Engineer: The target is Addiction module toxin RelE, from Legionellales.
Target sequence: MDTLFIKTTPAFDRVAKKLFTTDVLEELYDYLSEHPEKGDIIAGTGGVRKLRWKTGRNNKGKSGGVRVLYHYSKDILIILITAYSKTDKENITQAERNELKQLMPNLIEKYKSEL
Starting binder: SLRELVRELMRVYYVLKPIVDEAERQASSMKSEEERRRYRELKRAFLDLVQYIIFLRIAARFEDQ

Predicted structure:
């Protein structure tokens, strides 16, 4: 059975500390291990997926869930790129999509080289 | 500003990418271990740059909050 690796970027690590409890973060990893294609592909990003997730935190004065951006290389690798609260950002911009499209092949190469 | 830094780093990315791609096409014909090590170091630095651009773009989002 092939091993599916889950890797996180420094950007994801920084925001995840603010957005998730440890238990909810582990549930996210388990969920993606079982359902890596569940997130919707964001058009124009070179295959970045967006998944809705819970925080596990009581965010008083804020509403909505979290969006997780990640990449999935079939049966090999998940890269958790970043996350954000729905109340902080509705959608990534076209400029951000274009930038991700340019950078994603090299980001994938980086994390594959570290397996 | 952080956004200006990211723009400058994207310019560096665009300058370096064709250089790195050419070095990669030549990698299998490199004859010395020193040449291969220098290529691996260049490639690693380039890929780290990509990761840092993405990280700084995220940090730039929070600059306005």
């Amino acid at each position: 059975m092939d091993t599916l690796f889950i890797k996180t970027t420094p950007a994801f690590d920084r925001v995840a500390k603010k957005l998730f409890t440890t238990d909810v973060l582990e549930e996210l990893y388990d969920y993606l291990s079982e359902h890596p294609e569940k997130g919707d592909i964001i058009a124009g990003t070179g295959g970045v997926r967006k998944l809705r997730w819970k925080t596990g935190r009581n965010n008083k004065g804020k509403s909505g869930g979290v969006r997780v951006l990640y990449h999935y290389s079939k049966d090999i690798l998940i890269i958790l790129i970043t996350a954000y609260s729905k109340t902080d950002k509705e959608n990534i911009t076209q400029a951000e999509r274009n930038e991700l499209k340019q950078l994603m092949p090299n980001l994938i190469e980086k994390y594959k080289s570290e397996l | 500003s952080l956004r200006e830094l990211v723009r400058e780093l994207m310019r560096v990315y665009y300058v370096l990418k064709p250089i790195v791609d050419e070095a990669e096409r030549q990698a299998s014909s490199m004859k010395s271990e020193e040449e291969r090590r220098r290529y691996r170091e260049l490639k690693r630095a380039f890929l780290d740059l990509v990761q840092y651009i993405i990280f700084l773009r995220i940090a730039a989002r929070f600059e306005d909050q």
Every effect we discuss, structures and outcomes alike, is computed by a structural model; it is likely, but nobody has verified it in the lab. The parent is the best design so far, at first the starting binder. Tighter or looser predicted binding after L to K at position 47?

Analyst: Looser, by prediction. In the parent, L47 sits on the binder's second helix and packs against the target's N106, E109 and K110. With K47 the model finds no dependable placement, so there are no new contacts to read. A likely reason is that a charged side chain replaces a nonpolar one, with the target's K110 close by. The parent stays as it was.

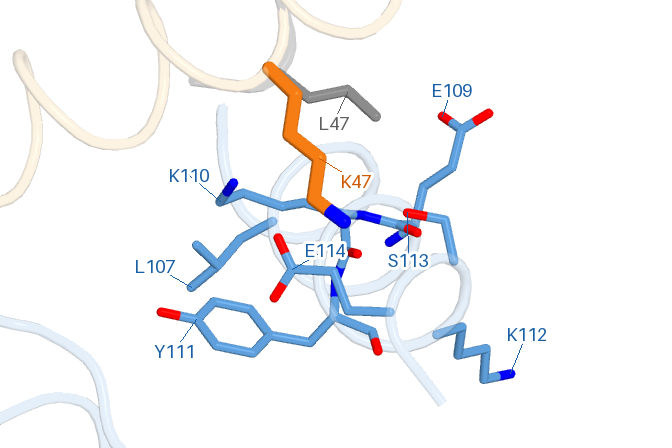
L to K at position 47, laid onto the earlier design's pose, with the old side chain in gray, the new one in orange and target residues including E109, K110 and E114 in blue. Dashes in these pictures mark polar contacts in a single prediction; the text follows the consensus of the predictions, so the two can differ.

Engineer: What verdict would you give E to L at position 24 for binding the target?

Analyst: Strongly unfavourable; predicted binding drops a long way. E24, on the binder's first helix, lies near the target's E109, and two negative charges should repel. Removing one might therefore look helpful, yet the model cannot place the L24 version reliably. The contacts don't explain the loss. The parent is unchanged.

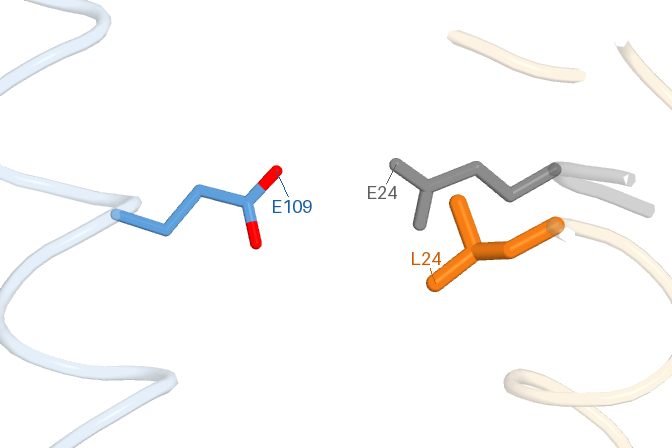
E to L at position 24, with the target's E109.

Engineer: Back to the second helix. Tell me what L to E at position 47 does to predicted affinity for the target.

Analyst: Lowers it, by a large margin. L47's packing on the target's N106, E109 and K110 is the contact at stake, and again no trustworthy pose emerges. The new negative charge would probably sit badly beside the target's E109. The parent keeps L47.

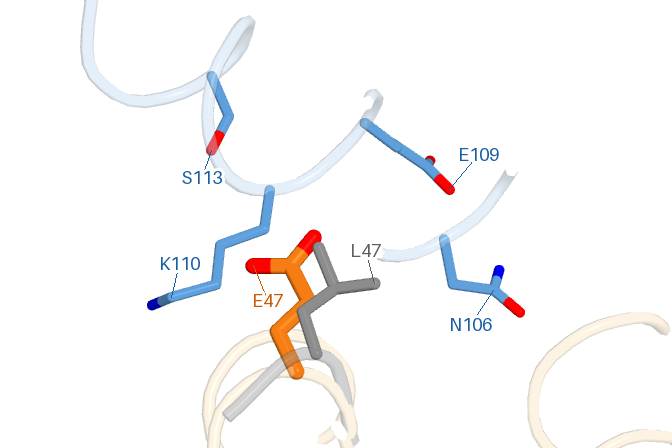
L to E at position 47, laid onto the earlier design's pose, with the target's N106, E109, K110 and S113.

Engineer: Tighter or looser predicted binding after Y to V at position 13?

Analyst: Much looser, the model says. Y13 is on the first helix, where it packs on the target's L103 and hydrogen-bonds to N106 and to the backbone of Q102. V13 leaves the model without a clear pose. Valine is smaller and has neither ring nor hydroxyl, so both the packing and the hydrogen bonds probably suffer. The parent keeps Y13.

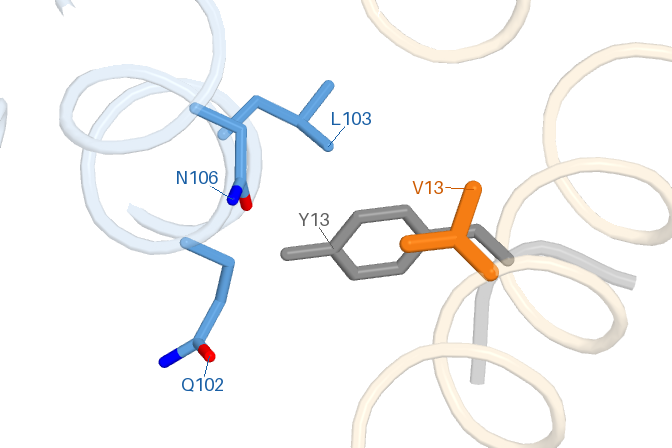
Y to V at position 13, with the target's Q102, L103 and N106.

Engineer: And Y to F at the same position 13: what verdict for binding the target?

Analyst: Highly favourable; predicted binding goes up by a large step. F13 gives up both of Y13's hydrogen bonds but packs on the target's Q102 and L103, while the binder's K17 gains a hydrogen bond to N106. The inference is that the ring matters here and the hydroxyl does not, since the surface around L103 is largely nonpolar. F13 is carried into the parent.

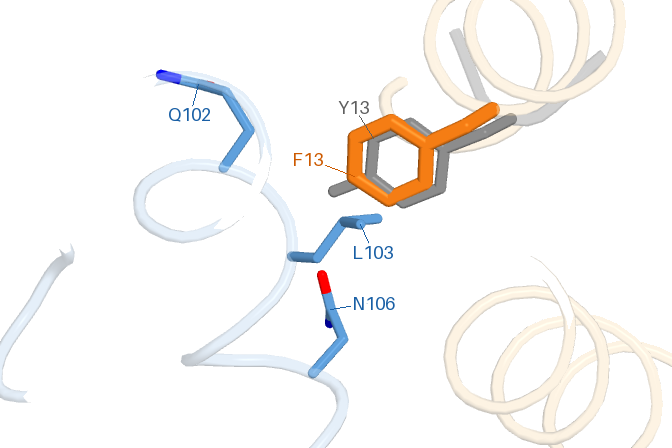
Y to F at position 13, with the target's Q102, L103 and N106.

Engineer: With F13 in place, tell me what I to N at position 54 does to predicted affinity for the target.

Analyst: Leaves it about unchanged. I54, on the second helix, packs on the target's L103 and L107. N54 makes only faint contact with T9, A11, I81 and L107. Nearby, the binder's R57 trades packing on E96 for packing on L100, and R61 packs on Y84. Those gains may offset the lost nonpolar contact. The parent keeps I54.

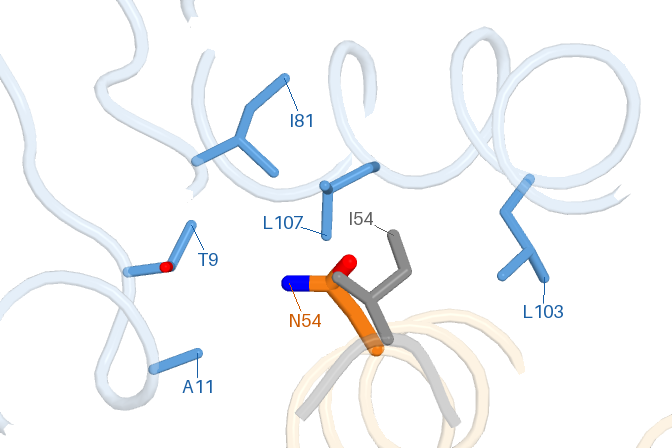
I to N at position 54, with the target's T9, A11, I81, L103 and L107.

Engineer: Now two mutations in one candidate, Q to E at position 51 and F to Y at position 62. Tighter or looser predicted binding?

Analyst: Tighter, as modelled, by a clear margin. Both residues are on the second helix. E51 keeps all of Q51's contacts: packing on the target's P10, L107, K110 and Y111, plus a hydrogen bond to Y111. Y62 still packs on V15, as F62 did, and adds a hydrogen bond to the backbone of A83. A negative charge near K110 could help, as could the new hydrogen bond, but this candidate can't separate them. Both mutations join the parent.

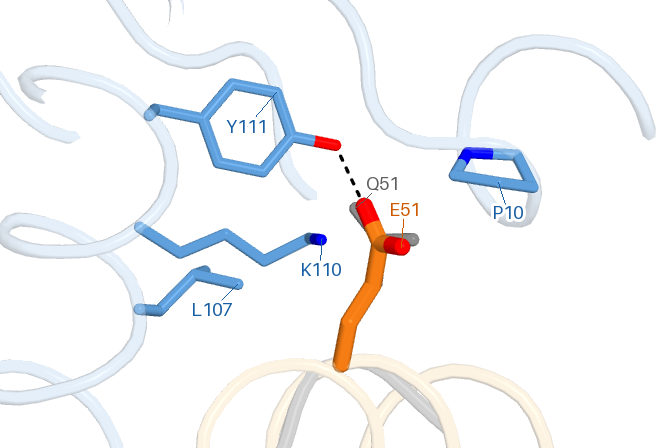
Q to E at position 51, with the target's P10, L107, K110 and Y111.

Engineer: What verdict would you give F to R at position 13 for binding the target?

Analyst: Very unfavourable; predicted binding falls sharply. R13 still packs on the target's Q102 and L103, and its side chain even hydrogen-bonds to the backbone of Q102. But the binder's Y14 loses its packing on Q102, K17 its hydrogen bond to N106, and V50 its packing on L107. A charged side chain probably suits this nonpolar spot poorly. The parent keeps F13.

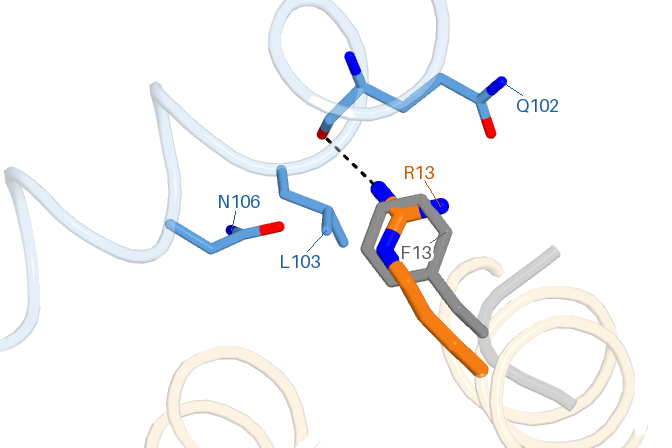
F to R at position 13, with the target's Q102, L103 and N106.

Engineer: Another pair: Y to T at position 14 and V to I at position 50. Tell me what they do to predicted affinity for the target.

Analyst: Together they lower it. On the first helix, Y14's packing on the target's Q102 becomes a hydrogen bond from T14. On the second, I50 packs on L103, N106 and L107 just as V50 did. Elsewhere the binder's D48 loses its salt bridge with K110. The smaller T14 may be the weak point, but the two changes were never separated. Neither is kept.

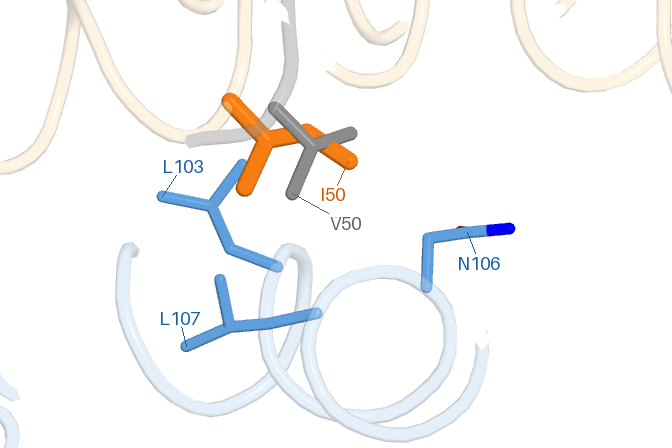
V to I at position 50, with the target's L103, N106 and L107.

Engineer: Tighter or looser predicted binding after Y to F at position 62 with D to N at position 64?

Analyst: Neither, really, in the model. F62 keeps the packing on the target's V15 but loses the hydrogen bond to the backbone of A83. D64, in the loop after the second helix, only grazes K89, and N64 has no lasting contact. That hydrogen bond seems to count for little, unless the change at 64 masks its loss. The parent keeps Y62 and D64.

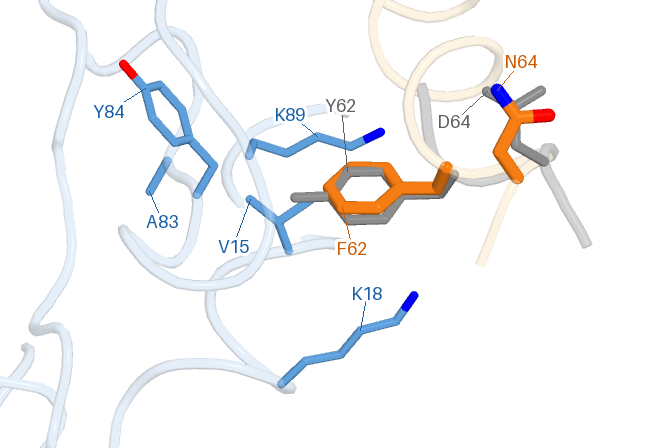
Y to F at position 62 and D to N at position 64, with the target's V15, K18, A83, Y84 and K89.

Engineer: What verdict would you give Y to K at position 62 for binding the target?

Analyst: Neutral; predicted binding is flat. K62 loses both the packing on V15 and the hydrogen bond to A83, and it brings a positive charge near the target's K18. The binder's I58 also stops packing on I81. That should cost something, so the contacts don't explain the flat result. The parent stays.

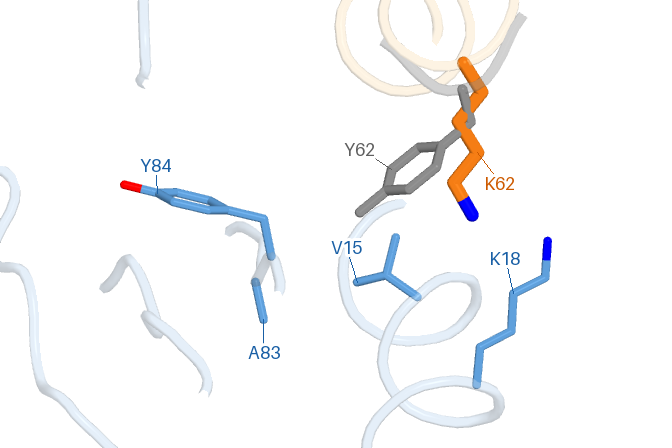
Y to K at position 62, with the target's V15, K18, A83 and Y84.

Engineer: Tell me what L to W at position 47 does to predicted affinity for the target.

Analyst: Lowers it. W47 keeps L47's packing on the target's N106, E109 and K110, adds S113 and gains a hydrogen bond to E109. Yet the binder's K17 loses its hydrogen bond to N106, and I58 its packing on I81. Perhaps the bulky side chain disturbs its surroundings more than its own contacts repay. The parent keeps L47.

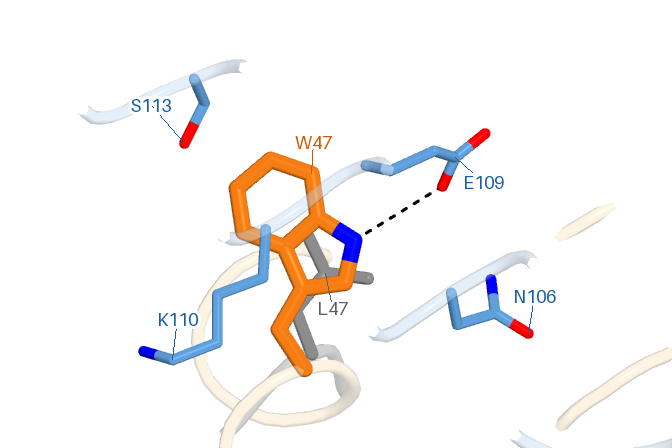
L to W at position 47, with the target's N106, E109, K110 and S113.

Engineer: Tighter or looser predicted binding after I to A at position 54?

Analyst: Far looser, by prediction. I54 packs on the target's L103 and L107, while A54 just brushes L103. Lost nonpolar bulk would be the obvious reason, but N54 also lost most of that packing, on an earlier parent, and came out level. The contacts don't settle why the two differ. The parent keeps I54.

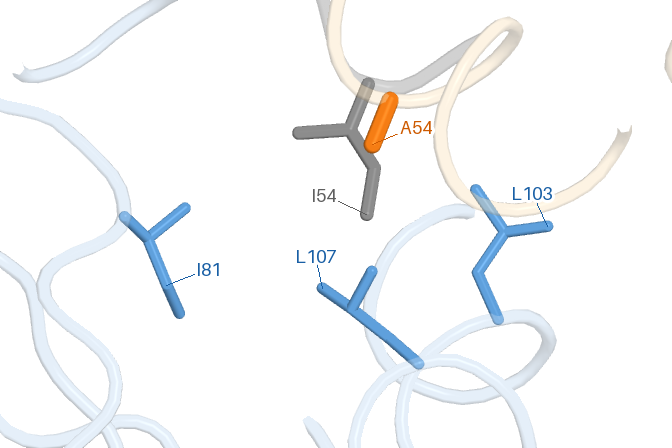
I to A at position 54, with the target's I81, L103 and L107.

Engineer: What verdict would you give V to P at position 50 for binding the target?

Analyst: Severely unfavourable; predicted binding plunges. P50 still packs on the target's L103 and N106 but loses L107. The binder's E51 lets go of L107 and Y111, and K17 loses its hydrogen bond to N106. Proline tends to disrupt helices, and this position is within one, which probably explains the wider disturbance. The parent keeps V50.

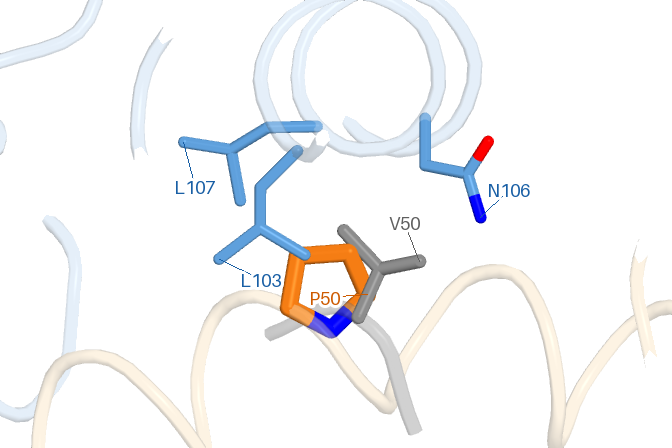
V to P at position 50, with the target's L103, N106 and L107.

Engineer: Tell me what F to Y at position 55 does to predicted affinity for the target.

Analyst: Leaves it much the same. F55, on the second helix, packs on the target's P10 and A11; Y55 does too and also reaches R14. The aromatic ring is retained, which likely explains why so little changes. The parent keeps F55.

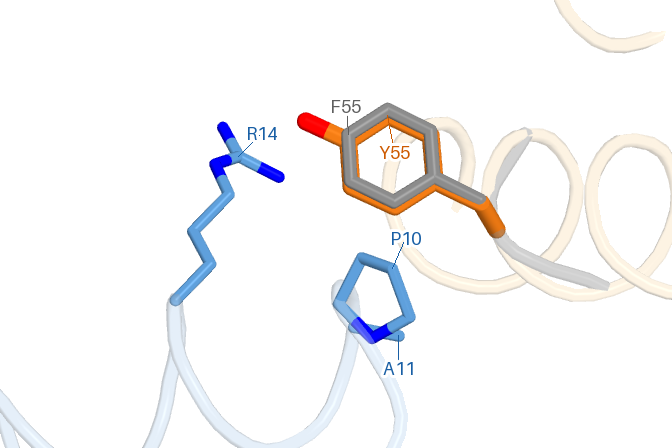
F to Y at position 55, with the target's P10, A11 and R14.

Engineer: Tighter or looser predicted binding after K to L at position 17?

Analyst: Looser, according to the model. K17, on the first helix, hydrogen-bonds to the target's N106. L17 can't make that bond and barely meets N106 at all. Losing a polar partner for a polar residue is the likely cost. The parent keeps K17.

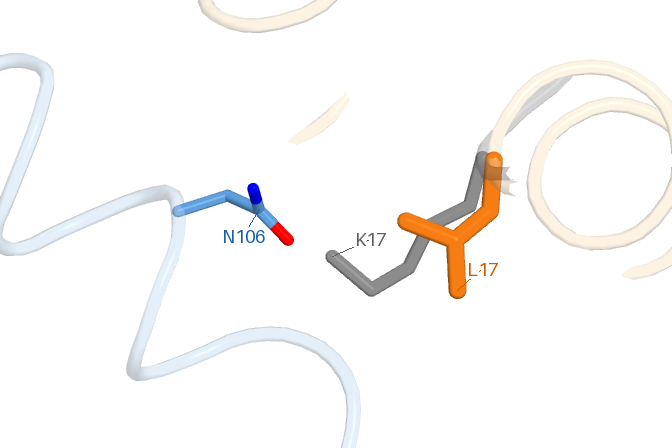
K to L at position 17, with the target's N106.

Engineer: What verdict would you give E to V at position 51 for binding the target?

Analyst: Neutral; predicted binding holds level. V51 packs on the target's P10 and K110 but loses L107 and Y111, including the hydrogen bond to Y111. In partial exchange, the binder's Y62 packs on K89, and R61 forms a hydrogen bond to K89 through its own backbone. These may balance the losses. The parent keeps E51.

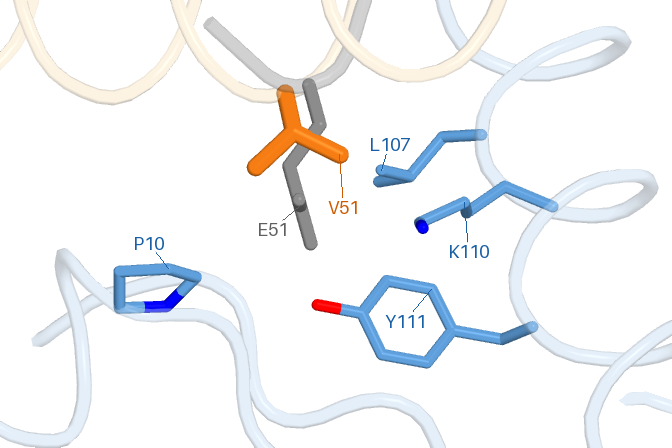
E to V at position 51, with the target's P10, L107, K110 and Y111.

Engineer: Two at once again: V to D at position 50 and R to N at position 57. Tell me what they do to predicted affinity for the target.

Analyst: As a pair, they lower it drastically. V50 packs on the target's L103, N106 and L107; R57, further along the same helix, packs on E96 and forms a salt bridge with E99. With both changed, no pose can be relied on. A charged D50 facing two leucines is a plausible culprit, though the share due to N57 is unknown. Neither is kept.

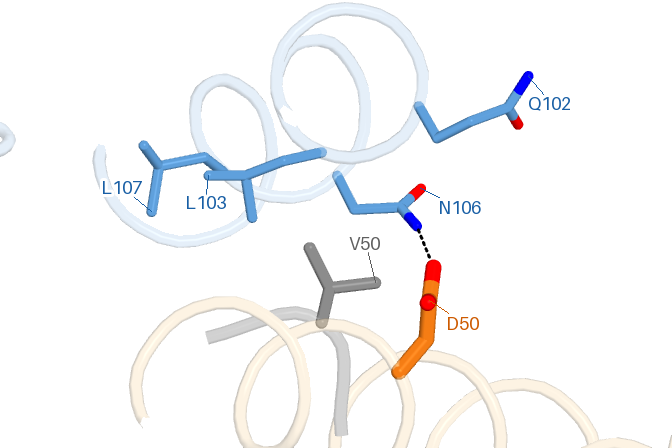
V to D at position 50, with the target's Q102, L103, N106 and L107.

Engineer: Tighter or looser predicted binding after R to M at position 57?

Analyst: Tighter, by a clear step in the model. M57 gives up R57's salt bridge with the target's E99 but packs on E96, E99 and L100. The binder's R3, on the first helix, now forms a salt bridge with E99, and M10 packs on Q102. A nonpolar side chain probably suits L100, while R3 supplies the charge for E99. M57 enters the parent.

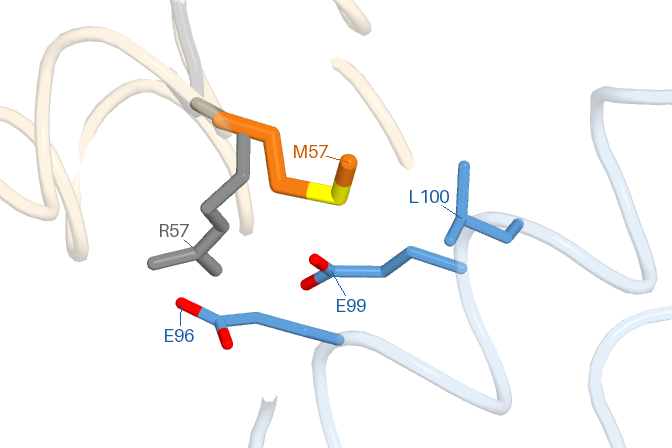
R to M at position 57, with the target's E96, E99 and L100.

Engineer: Which design stands at the end, and how does it compare with the start?

Analyst: The last parent, carrying F13, E51, M57 and Y62, is predicted to bind far better than the starting binder.
Final binder: SLRELVRELMRVFYVLKPIVDEAERQASSMKSEEERRRYRELKRAFLDLVEYIIFLMIAARYEDQ

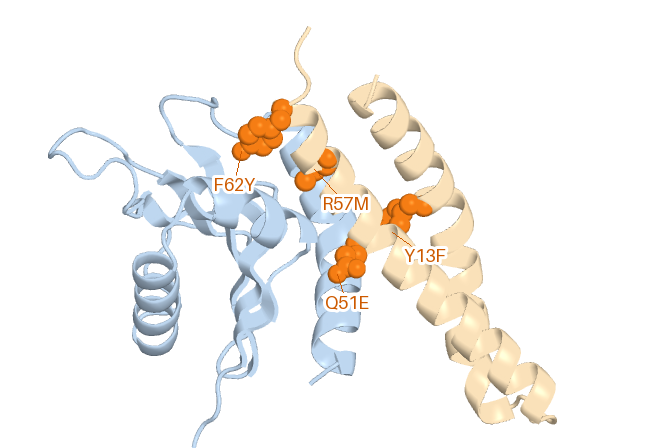
The whole final complex, with the target in pale blue, the binder in pale orange and the side chains that differ from the start as orange spheres.

Engineer: So what does this target want from a binder?

Analyst: The predictions favor two helices presenting a mostly nonpolar face to the target's L103 and L107, with polar and charged residues around it. Position 13 wants an aromatic ring without a hydroxyl: F beats Y, and V and R do badly. Position 47 wants leucine; either charge hurts, and so does the bulk of W. At 50, keep valine and avoid proline; aspartate and isoleucine also fared poorly, but only alongside other changes. At 54, isoleucine is the safe choice, since A is costly, although N came out level.

Near the target's E99 and L100, position 57 favors methionine over arginine, with R3 meeting E99. Position 17 wants lysine, for N106. Position 24 should stay glutamate, for reasons the contacts don't show. Position 55 accepts F or Y. Positions 51 and 62 look tolerant: E and Y helped as a pair, yet later replacements at either barely mattered. The salt bridges from K43 to E109, D48 to K110 and R61 to E96 fit the target's charges, but no mutation tested those residues directly. Above all, avoid putting charge into the nonpolar centre or breaking the helix that carries it.